# Reading a nanobody interface on ClpS

The target is the ATP-dependent Clp protease adapter protein ClpS, from Gammaproteobacteria: MNDEIVIIKASHDDTLVTPKTADPIVQEPPRYRVVLLNDDYTPMDFVVEVLQKFFGKSQHDAVRIMLEVHHQGRGVAGIFTPDIAETKAAMVNDYSRANGHPLTAVTERDD

The starting binder is a nanobody (VHH): DVQLQASGGGSVQAGGSLRLSCVASQNIFSLYQMGWYRQVPGSQRERVALIVRDKTFYAGSVEGRFTISRDNAKNSIYLQMNNLKPEDSAVYYCRAIRSRLYWGQGTQVTVSS

Predicted starting complex, target first:
Amino acid sequence: MNDEIVIIKASHDDTLVTPKTADPIVQEPPRYRVVLLNDDYTPMDFVVEVLQKFFGKSQHDAVRIMLEVHHQGRGVAGIFTPDIAETKAAMVNDYSRANGHPLTAVTERDD
Amino acid sequence: DVQLQASGGGSVQAGGSLRLSCVASQNIFSLYQMGWYRQVPGSQRERVALIVRDKTFYAGSVEGRFTISRDNAKNSIYLQMNNLKPEDSAVYYCRAIRSRLYWGQGTQVTVSS
Repeated sequence: MNDEIVIIKASHDDTLVTPKTADPIVQEPPRYRVVLLNDDYTPMDFVVEVLQKFFGKSQHDAVRIMLEVHHQGRGVAGIFTPDIAETKAAMVNDYSRANGHPLTAVTERDD
Repeated sequence: DVQLQASGGGSVQAGGSLRLSCVASQNIFSLYQMGWYRQVPGSQRERVALIVRDKTFYAGSVEGRFTISRDNAKNSIYLQMNNLKPEDSAVYYCRAIRSRLYWGQGTQVTVSS
């Protein structure tokens, strides 16, 4: 994380030296991962269905990600802007609950 | 953000019972999942029980002995632990999921032989 953003820290007590502000460097908006969490109760073919339905994965890629979820405890379903990532996670979670499965997606900042 | 507070841990002899409580700072209707996890020193946290809407799910090692339940009016979940074994000794953590994972502080359960 850069400590950038620029600060002009000025107070009466700091008048001896104010740091030069760097011009703000335009940064890309942060990206977020949608991550599926393993639970050992959701059927594997349901996880594949979710990846295809909500993330547009081919069957081959959906199976690969499902296996990552199963074996590694979590798998990245996609990377999006913050609003899209939250919408995708909510869609997965609502769909999973409607089908009686505990499958849950979360969002994480993609560093 | 969701804050979680777990309580109810303690020491009991094998065969005994304990009931853990976890109080959430927000209405638990808005949460996608809540559950109980446990950890012994040197190991990873392991899932004990989940509650998702009206369904509950248990680790095989506790099924039939532990019951997770929810009280929406108190924004709480509970873990009733019966027929406790020394192997159940651990720090127990409550977890909730909305957009992110939220963990409570642990409560120690110690089961002596």

The site on ClpS spans a helix (Glu86, Ala90, Asn93, Asp94, Arg97), strands (Leu37, Ala105 to Thr107) and loops (Asn38 to Tyr41, Gly100, Pro102, Thr104). Residues are numbered sequentially along each chain, without an antibody numbering scheme.

All structures and binding outcomes here are computational estimates, and none has been measured. Each step edits the current lead, the best design so far, and is compared with it. Edits carry forward only when they produce a new lead.

## Step 1: V52T

What happens when Val52, in the binder's CDR2, becomes threonine?

Prediction: The modelled interface improves, and V52T enters the current lead. Threonine packs against the target's Arg97 and Pro102 as valine does, but trades a methyl for a hydroxyl, which may suit a charged neighbour better. Binder Arg53 also stops leaning on Arg97, possibly easing repulsion between two positive charges.

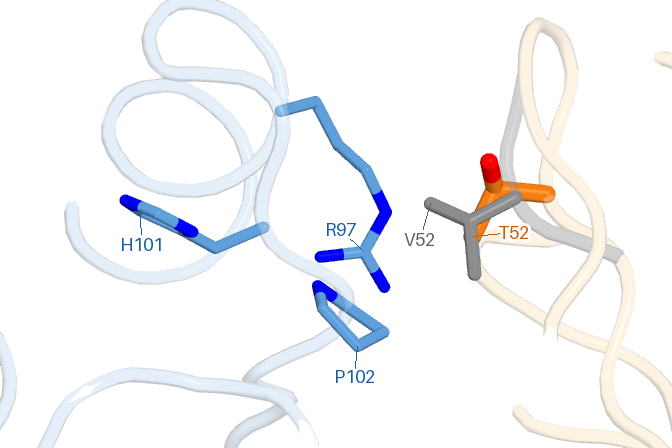
V52T beside target Arg97, His101 and Pro102, with the old side chain gray, the new one orange and target residues blue. Each close-up shows one of several predicted models, with close polar atoms joined by dashes; some don't hold up in repeat predictions, and the text doesn't count them.

## Step 2: K55N/L101I

How does the binder respond to a shorter, neutral residue in CDR2 and a leucine isomer in CDR3?

Prediction: Predicted affinity increases, and both edits join the current lead. Binder Lys55 lies against target Gly100 and hydrogen-bonds to its backbone, whereas Asn55 only grazes it. Ile101 keeps leucine's hydrophobic contact with target Leu37. The contacts do not explain the gain, and neither edit can take the credit alone.

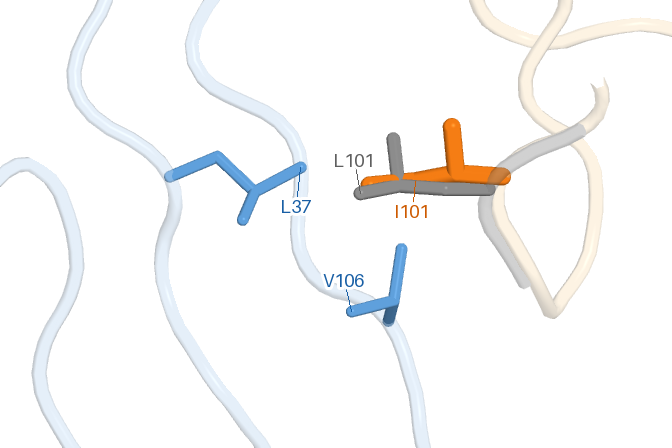
L101I with target Leu37 and Val106.

## Step 3: Y32R/R100Y

What if a tyrosine in CDR1 and an arginine in CDR3 exchange identities?

Prediction: The modelled interface deteriorates sharply, leaving no reliable pose. In the current lead, binder Tyr32 rests on target Asn93 and makes a backbone hydrogen bond to Arg97, while binder Arg100 just brushes Val106 and Thr107. Losing the ring on the helix is a plausible cause, but this pair cannot establish it.

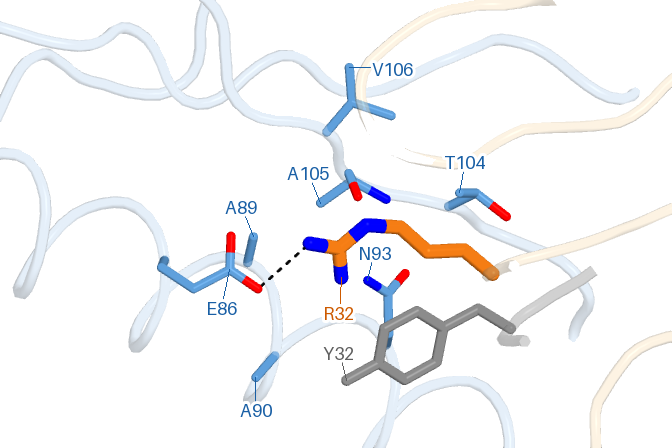
Y32R near target Ala90, Asn93 and Thr104.

## Step 4: S99I/R100F

What do two hydrophobic side chains do at neighbouring CDR3 positions?

Prediction: Predicted affinity decreases steeply. Binder Ile99 preserves serine's backbone-to-backbone hydrogen bond with target Thr107, and Phe100 only skims that residue. The pair thus adds greasy surface with little new packing, although the contacts leave the size of the loss unexplained.

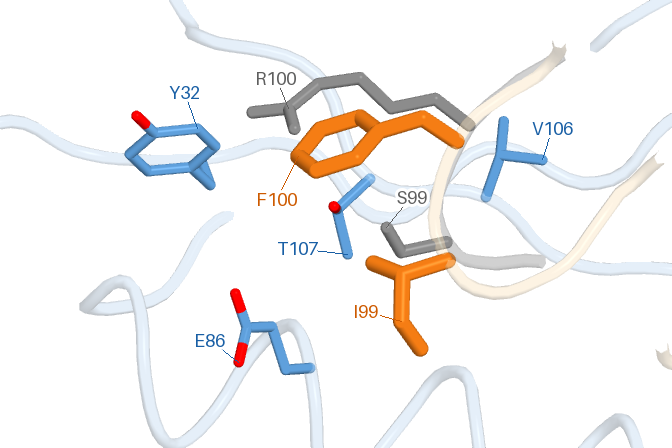
S99I/R100F with target Tyr32, Glu86, Val106 and Thr107.

## Step 5: Y32F/F57W

Suppose a CDR1 ring loses its hydroxyl and a CDR2 ring grows. What follows?

Prediction: The modelled interface deteriorates greatly. Binder Phe32 stays on target Asn93 but lacks the backbone bond to Arg97. Trp57 adds target His101 to phenylalanine's partners, Tyr41 and Pro102. The pose shifts, however, and binder Thr52 leaves Pro102. The larger ring may displace its neighbours, though either edit could be responsible.

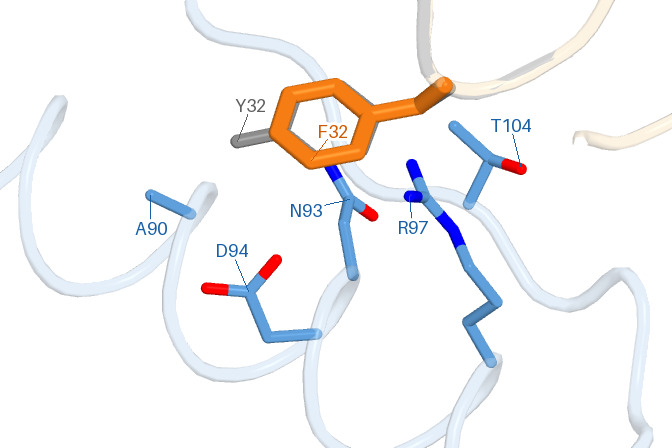
Y32F with target Ala90, Asn93, Asp94 and Arg97.

## Step 6: L50V

What is the effect of shortening Leu50, in CDR2, by one carbon?

Prediction: Predicted affinity decreases. Binder Leu50 packs against the ring of target Tyr41, while valine makes no consistent contact with ClpS. Both side chains are hydrophobic, so the difference probably lies in reach.

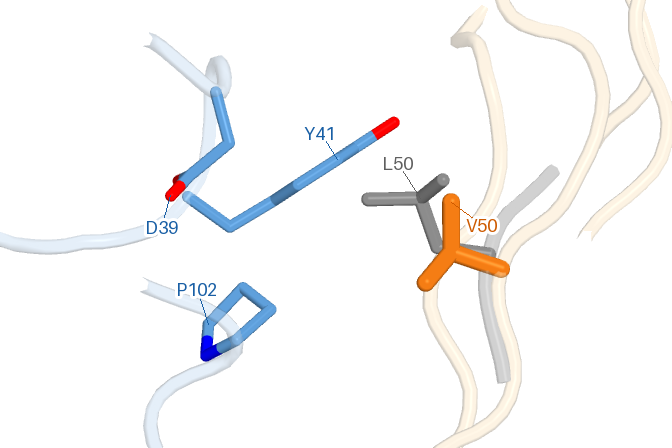
L50V with target Asp39, Tyr41 and Pro102.

## Step 7: L50G

And if that side chain is removed altogether?

Prediction: Here the modelled interface deteriorates severely. Target Tyr41 loses its packing with binder positions 50 and 47 and its hydrogen bond to the backbone of binder Tyr58. Binder Gln33 also releases the Pro102 backbone.

New contacts do not compensate: binder Tyr32 hydrogen-bonds to Asp94, Asn55 meets Pro102, and Ile97 meets Val106. Leucine appears to support a whole cluster of interactions around Tyr41.

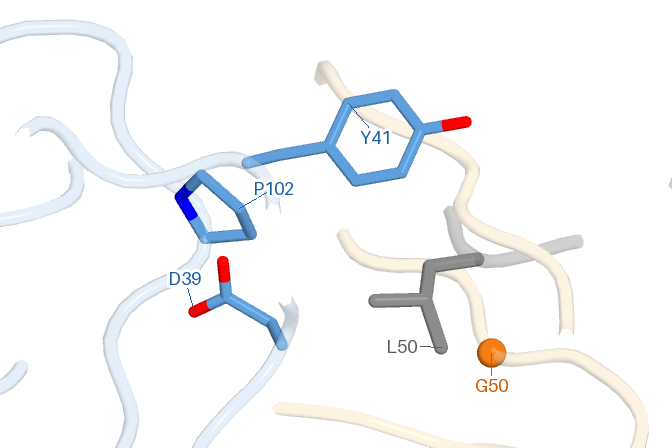
L50G with target Asp39, Tyr41 and Pro102.

## Step 8: Y32R

How does arginine fare at CDR1 position 32 on its own?

Prediction: Predicted affinity decreases drastically, and no dependable pose emerges. This edit therefore suffices to produce a loss like that of step 3. Arginine replaces the flat ring on target Asn93 with a flexible, positive chain, which may be unwelcome so close to target Arg97.

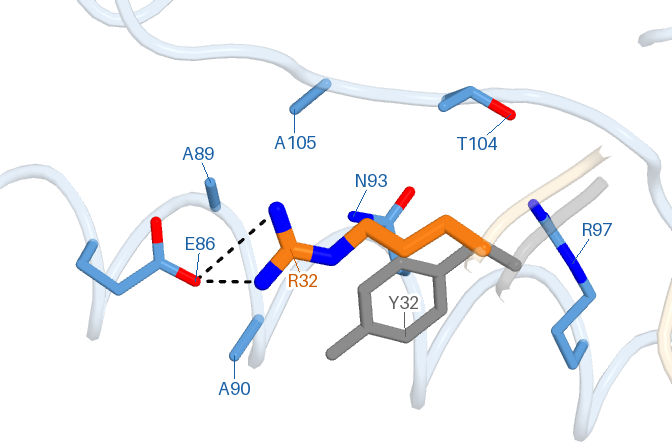
Y32R with target Glu86, Ala90, Asn93 and Arg97.

## Step 9: Q33F/F57E

What comes of making CDR1 position 33 aromatic and CDR2 position 57 acidic?

Prediction: The modelled interface deteriorates heavily. The binder adopts a different pose, in which neither new residue holds a steady contact. Phenylalanine cannot make Gln33's side-chain hydrogen bonds to target Thr104 and the Pro102 backbone. Glutamate puts a charge where Phe57 packs against target Tyr41 and Pro102. Either loss could plausibly unseat the binder.

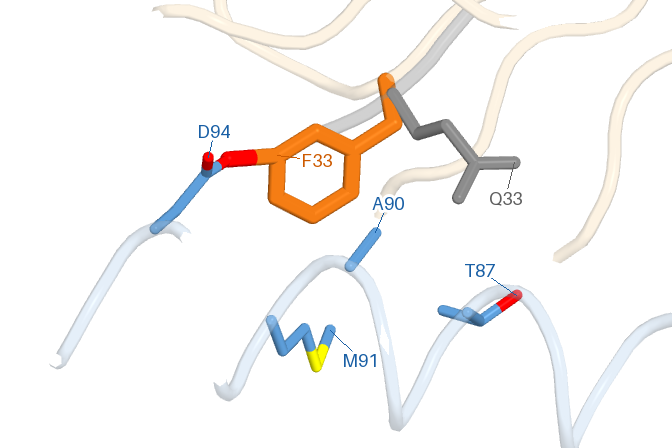
Q33F, with the old binder laid onto the new pose, near target Thr87, Ala90, Met91 and Asp94.

## Step 10: Y58F

Does the hydroxyl of Tyr58, in CDR2, matter?

Prediction: Predicted affinity is essentially unchanged, and the current lead keeps tyrosine. This binder residue hydrogen-bonds to target Tyr41 through its backbone, and phenylalanine does the same. The hydroxyl takes no part in that bond, which probably explains the tolerance.

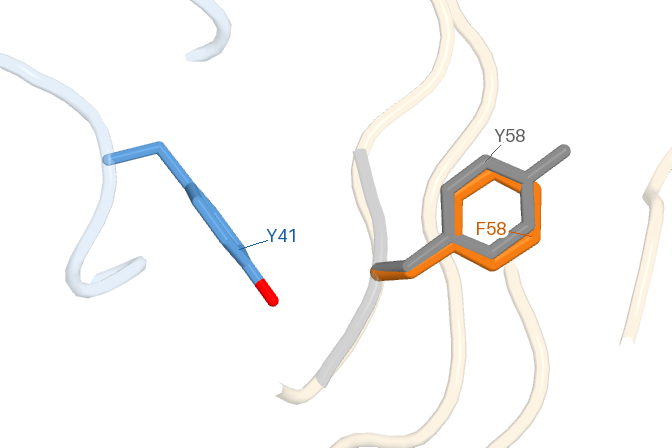
Y58F with target Tyr41.

## Step 11: T52V

What happens when valine returns to CDR2 position 52, now alongside Asn55 and Ile101?

Prediction: The modelled interface deteriorates markedly. Valine touches more of the target, adding Gly100 and His101 to Arg97 and Pro102, but the pose moves. Binder Gln33 and Leu50 gain packing on Pro102, and Ser30 gains a backbone bond to Arg97.

Meanwhile, binder Tyr32 loses both Asn93 and Arg97, and framework Arg47 loses its bond to the backbone of target Asn38. Threonine seems to favor a better seating of the whole binder.

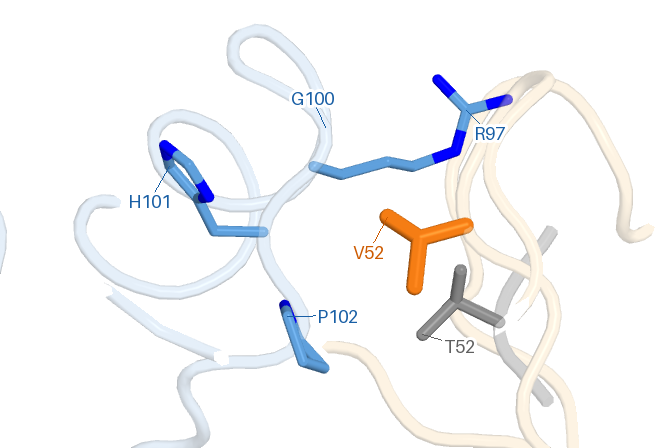
T52V with target Arg97, Gly100, His101 and Pro102.

## Step 12: R98T

What does a short, neutral side chain do in place of Arg98 in CDR3?

Prediction: Predicted affinity decreases by a wide margin. Binder Arg98 has only glancing contact with target Asn93 and Ala105, and threonine has similarly faint contact with Ala105 and Val106. These contacts do not account for the loss. Arginine might help shape CDR3 or contribute through its charge.

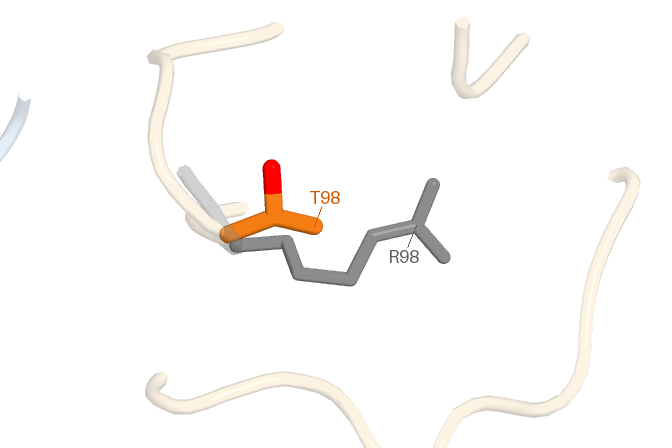
R98T, with no target residue close enough to be drawn.

## Step 13: Q33V/S99V

How do valines fare at one polar position in CDR1 and another in CDR3?

Prediction: The modelled interface deteriorates profoundly, with no trustworthy pose. Valine lacks the amide that links binder Gln33 to target Pro102 and Thr104. It also adds a branch beside the backbone that pairs binder Ser99 with Thr107. Both are credible costs, but they cannot be separated here.

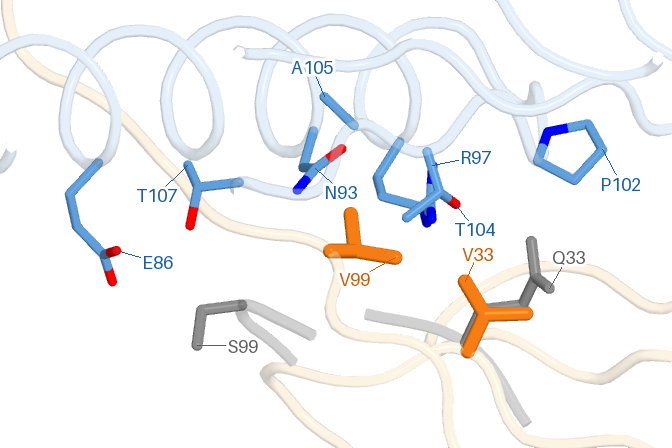
Q33V/S99V laid onto the current lead's pose, near target Pro102, Thr104 and Thr107.

## Step 14: A59G/R100W

What results from glycine in CDR2 together with tryptophan in CDR3?

Prediction: Predicted affinity decreases. Binder Gly59 retains alanine's backbone bond to target Tyr41, and Trp100 packs on Thr107 and Glu108, where arginine offers only a light touch on Val106 and Thr107. The added packing brings no net benefit. Glycine's flexibility or the loss of a positive charge near Glu108 may outweigh it.

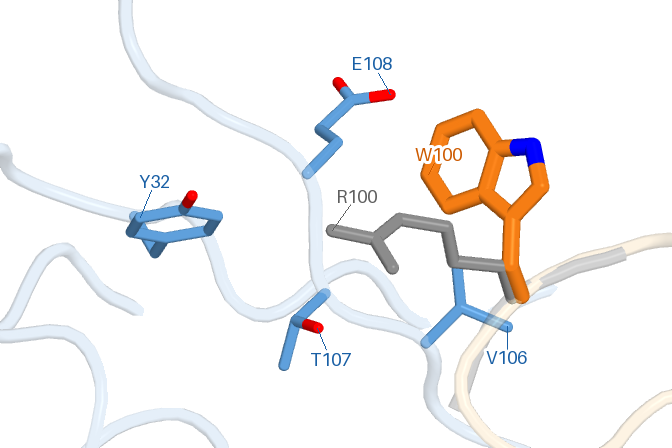
R100W with target Tyr32, Val106, Thr107 and Glu108.

## Step 15: T52R

How does a long, basic side chain behave at CDR2 position 52?

Prediction: The modelled interface deteriorates dramatically, and the binder finds no convincing pose. Its Thr52 sits directly against target Arg97 and Pro102. Arginine probably crowds that space while bringing like charges together.

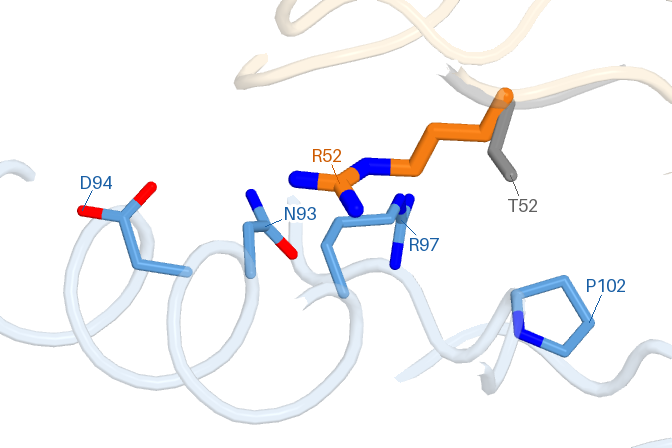
T52R laid onto the current lead's pose, with target Asn93, Asp94, Arg97 and Pro102.

## Step 16: T52V/N55K

What if both of these CDR2 positions revert to their starting residues?

Prediction: Predicted affinity decreases substantially. Binder Val52 contacts target Arg97, His101 and Pro102, and Lys55 again lies on Gly100. Binder Arg53 returns to target Arg97, restoring a possibly repulsive pairing. Valine alone causes a large loss in step 11, and adding lysine does not rescue it.

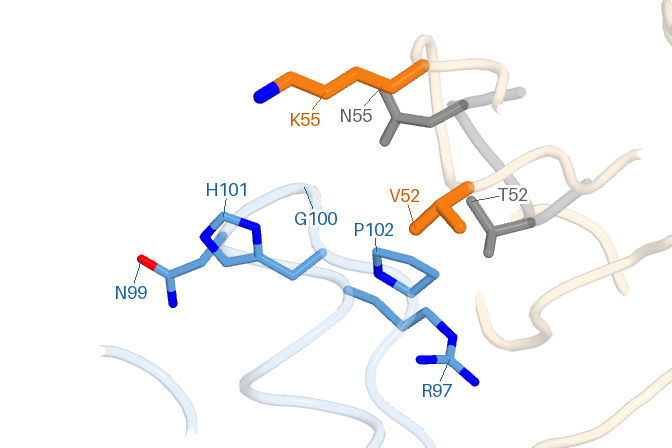
T52V/N55K with target Arg97, Gly100, His101 and Pro102.

## Step 17: Y32F/F57Y

Suppose a hydroxyl moves from the CDR1 ring to the CDR2 ring. What then?

Prediction: The modelled interface deteriorates, though less than in step 5. Binder Phe32 keeps tyrosine's contacts and adds target Ala90. Tyr57 keeps Tyr41 and Pro102 and gains a hydrogen bond to the Gly100 backbone. These gains do not explain a loss, but the comparison with step 5 suggests that position 57 tolerates tyrosine better than tryptophan.

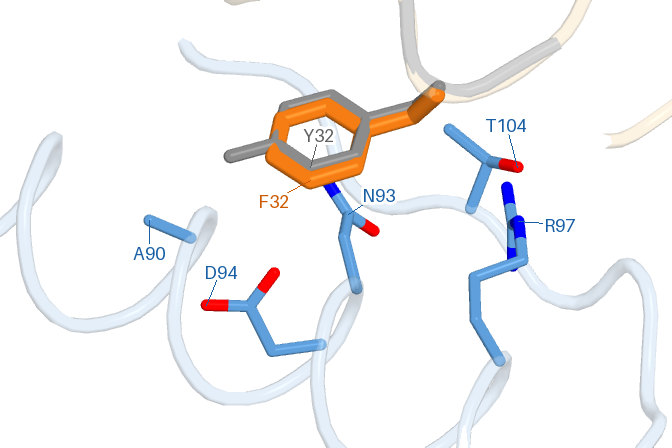
Y32F near target Ala90, Asn93, Asp94 and Arg97.

## Step 18: S99A

What does removing the hydroxyl from Ser99, in CDR3, do?

Prediction: Predicted affinity decreases. The binder's backbone bond to target Thr107 survives, so the contacts offer no explanation. Unlike the hydroxyl in step 10, this one seems to matter, perhaps by steadying the loop or suiting the polar surroundings of target Glu86 and Thr107.

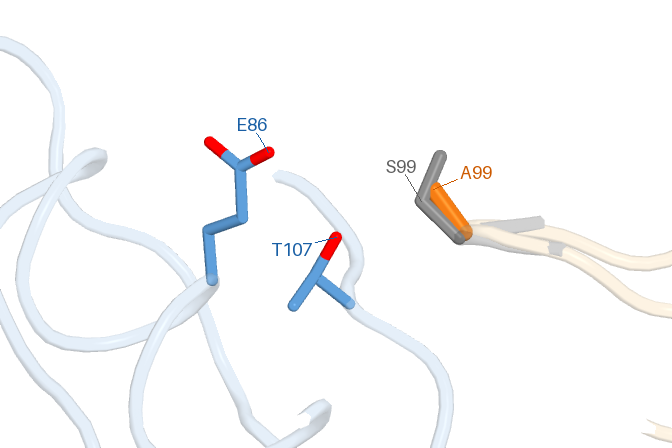
S99A with target Glu86 and Thr107.

## Step 19: R98V/I101W

How does CDR3 respond to valine at position 98 and tryptophan at 101?

Prediction: The modelled interface deteriorates sharply, and no reliable pose remains. Tryptophan may be too bulky where binder Ile101 meets target Leu37. However, replacing binder Arg98 is already costly in step 12, so tryptophan cannot be singled out.

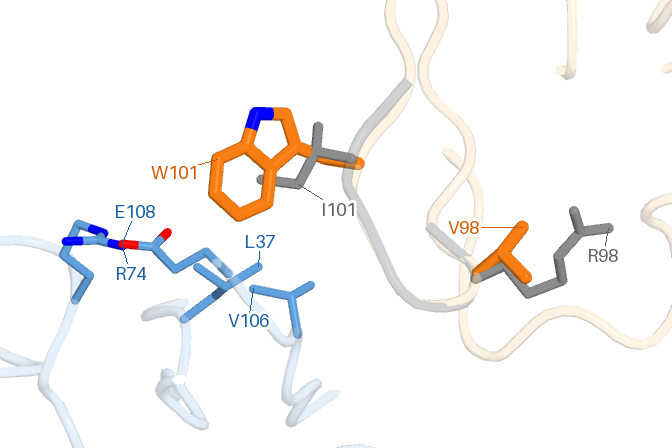
R98V/I101W laid onto the current lead's pose, with target Leu37, Arg74, Val106 and Glu108.

## The resulting design

The best design carries V52T/K55N/L101I, and its confidently modelled interface improves greatly on the start: DVQLQASGGGSVQAGGSLRLSCVASQNIFSLYQMGWYRQVPGSQRERVALITRDNTFYAGSVEGRFTISRDNAKNSIYLQMNNLKPEDSAVYYCRAIRSRIYWGQGTQVTVSS

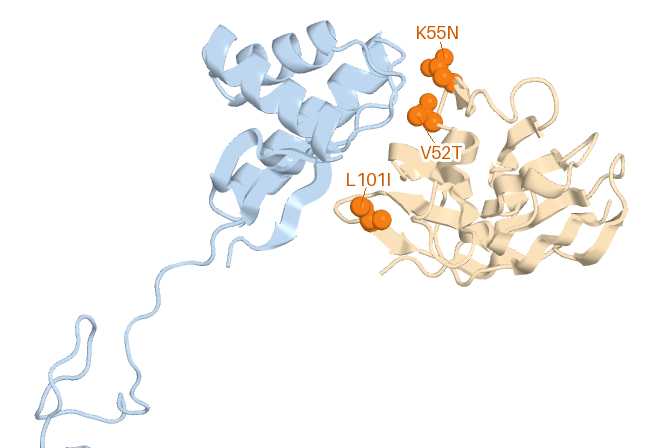
The whole final complex, with the target pale blue, the binder pale orange and the side chains that differ from the start as orange spheres.

## What ClpS wants from a binder

Around target Tyr41, the predictions favor hydrophobic packing from binder Leu50 and Phe57, with backbone bonds from positions 58 and 59, where 58 accepts tyrosine or phenylalanine. Framework Arg47, never varied here, forms a salt bridge with target Asp40 and bonds to the Asn38 and Asp39 backbones.

Beside target Arg97 and Pro102, they favor small, polar Thr52, with binder Tyr32 resting on Asn93 and the amide of Gln33 reaching Pro102 and Thr104. Along the target's strands, they favor serine at binder position 99, paired with Thr107, and an aliphatic residue at 101 against Leu37. Binder Ile97 covers Thr104, and Arg98 is worth keeping despite its faint contacts.

The predictions argue against arginine at binder positions 32 and 52, valine at 52, and shortening Leu50. Aromatics at 100 and replacements for Gln33 also fare poorly, although only in paired edits. Extra contacts alone are a poor guide, especially when they shift the binder's pose.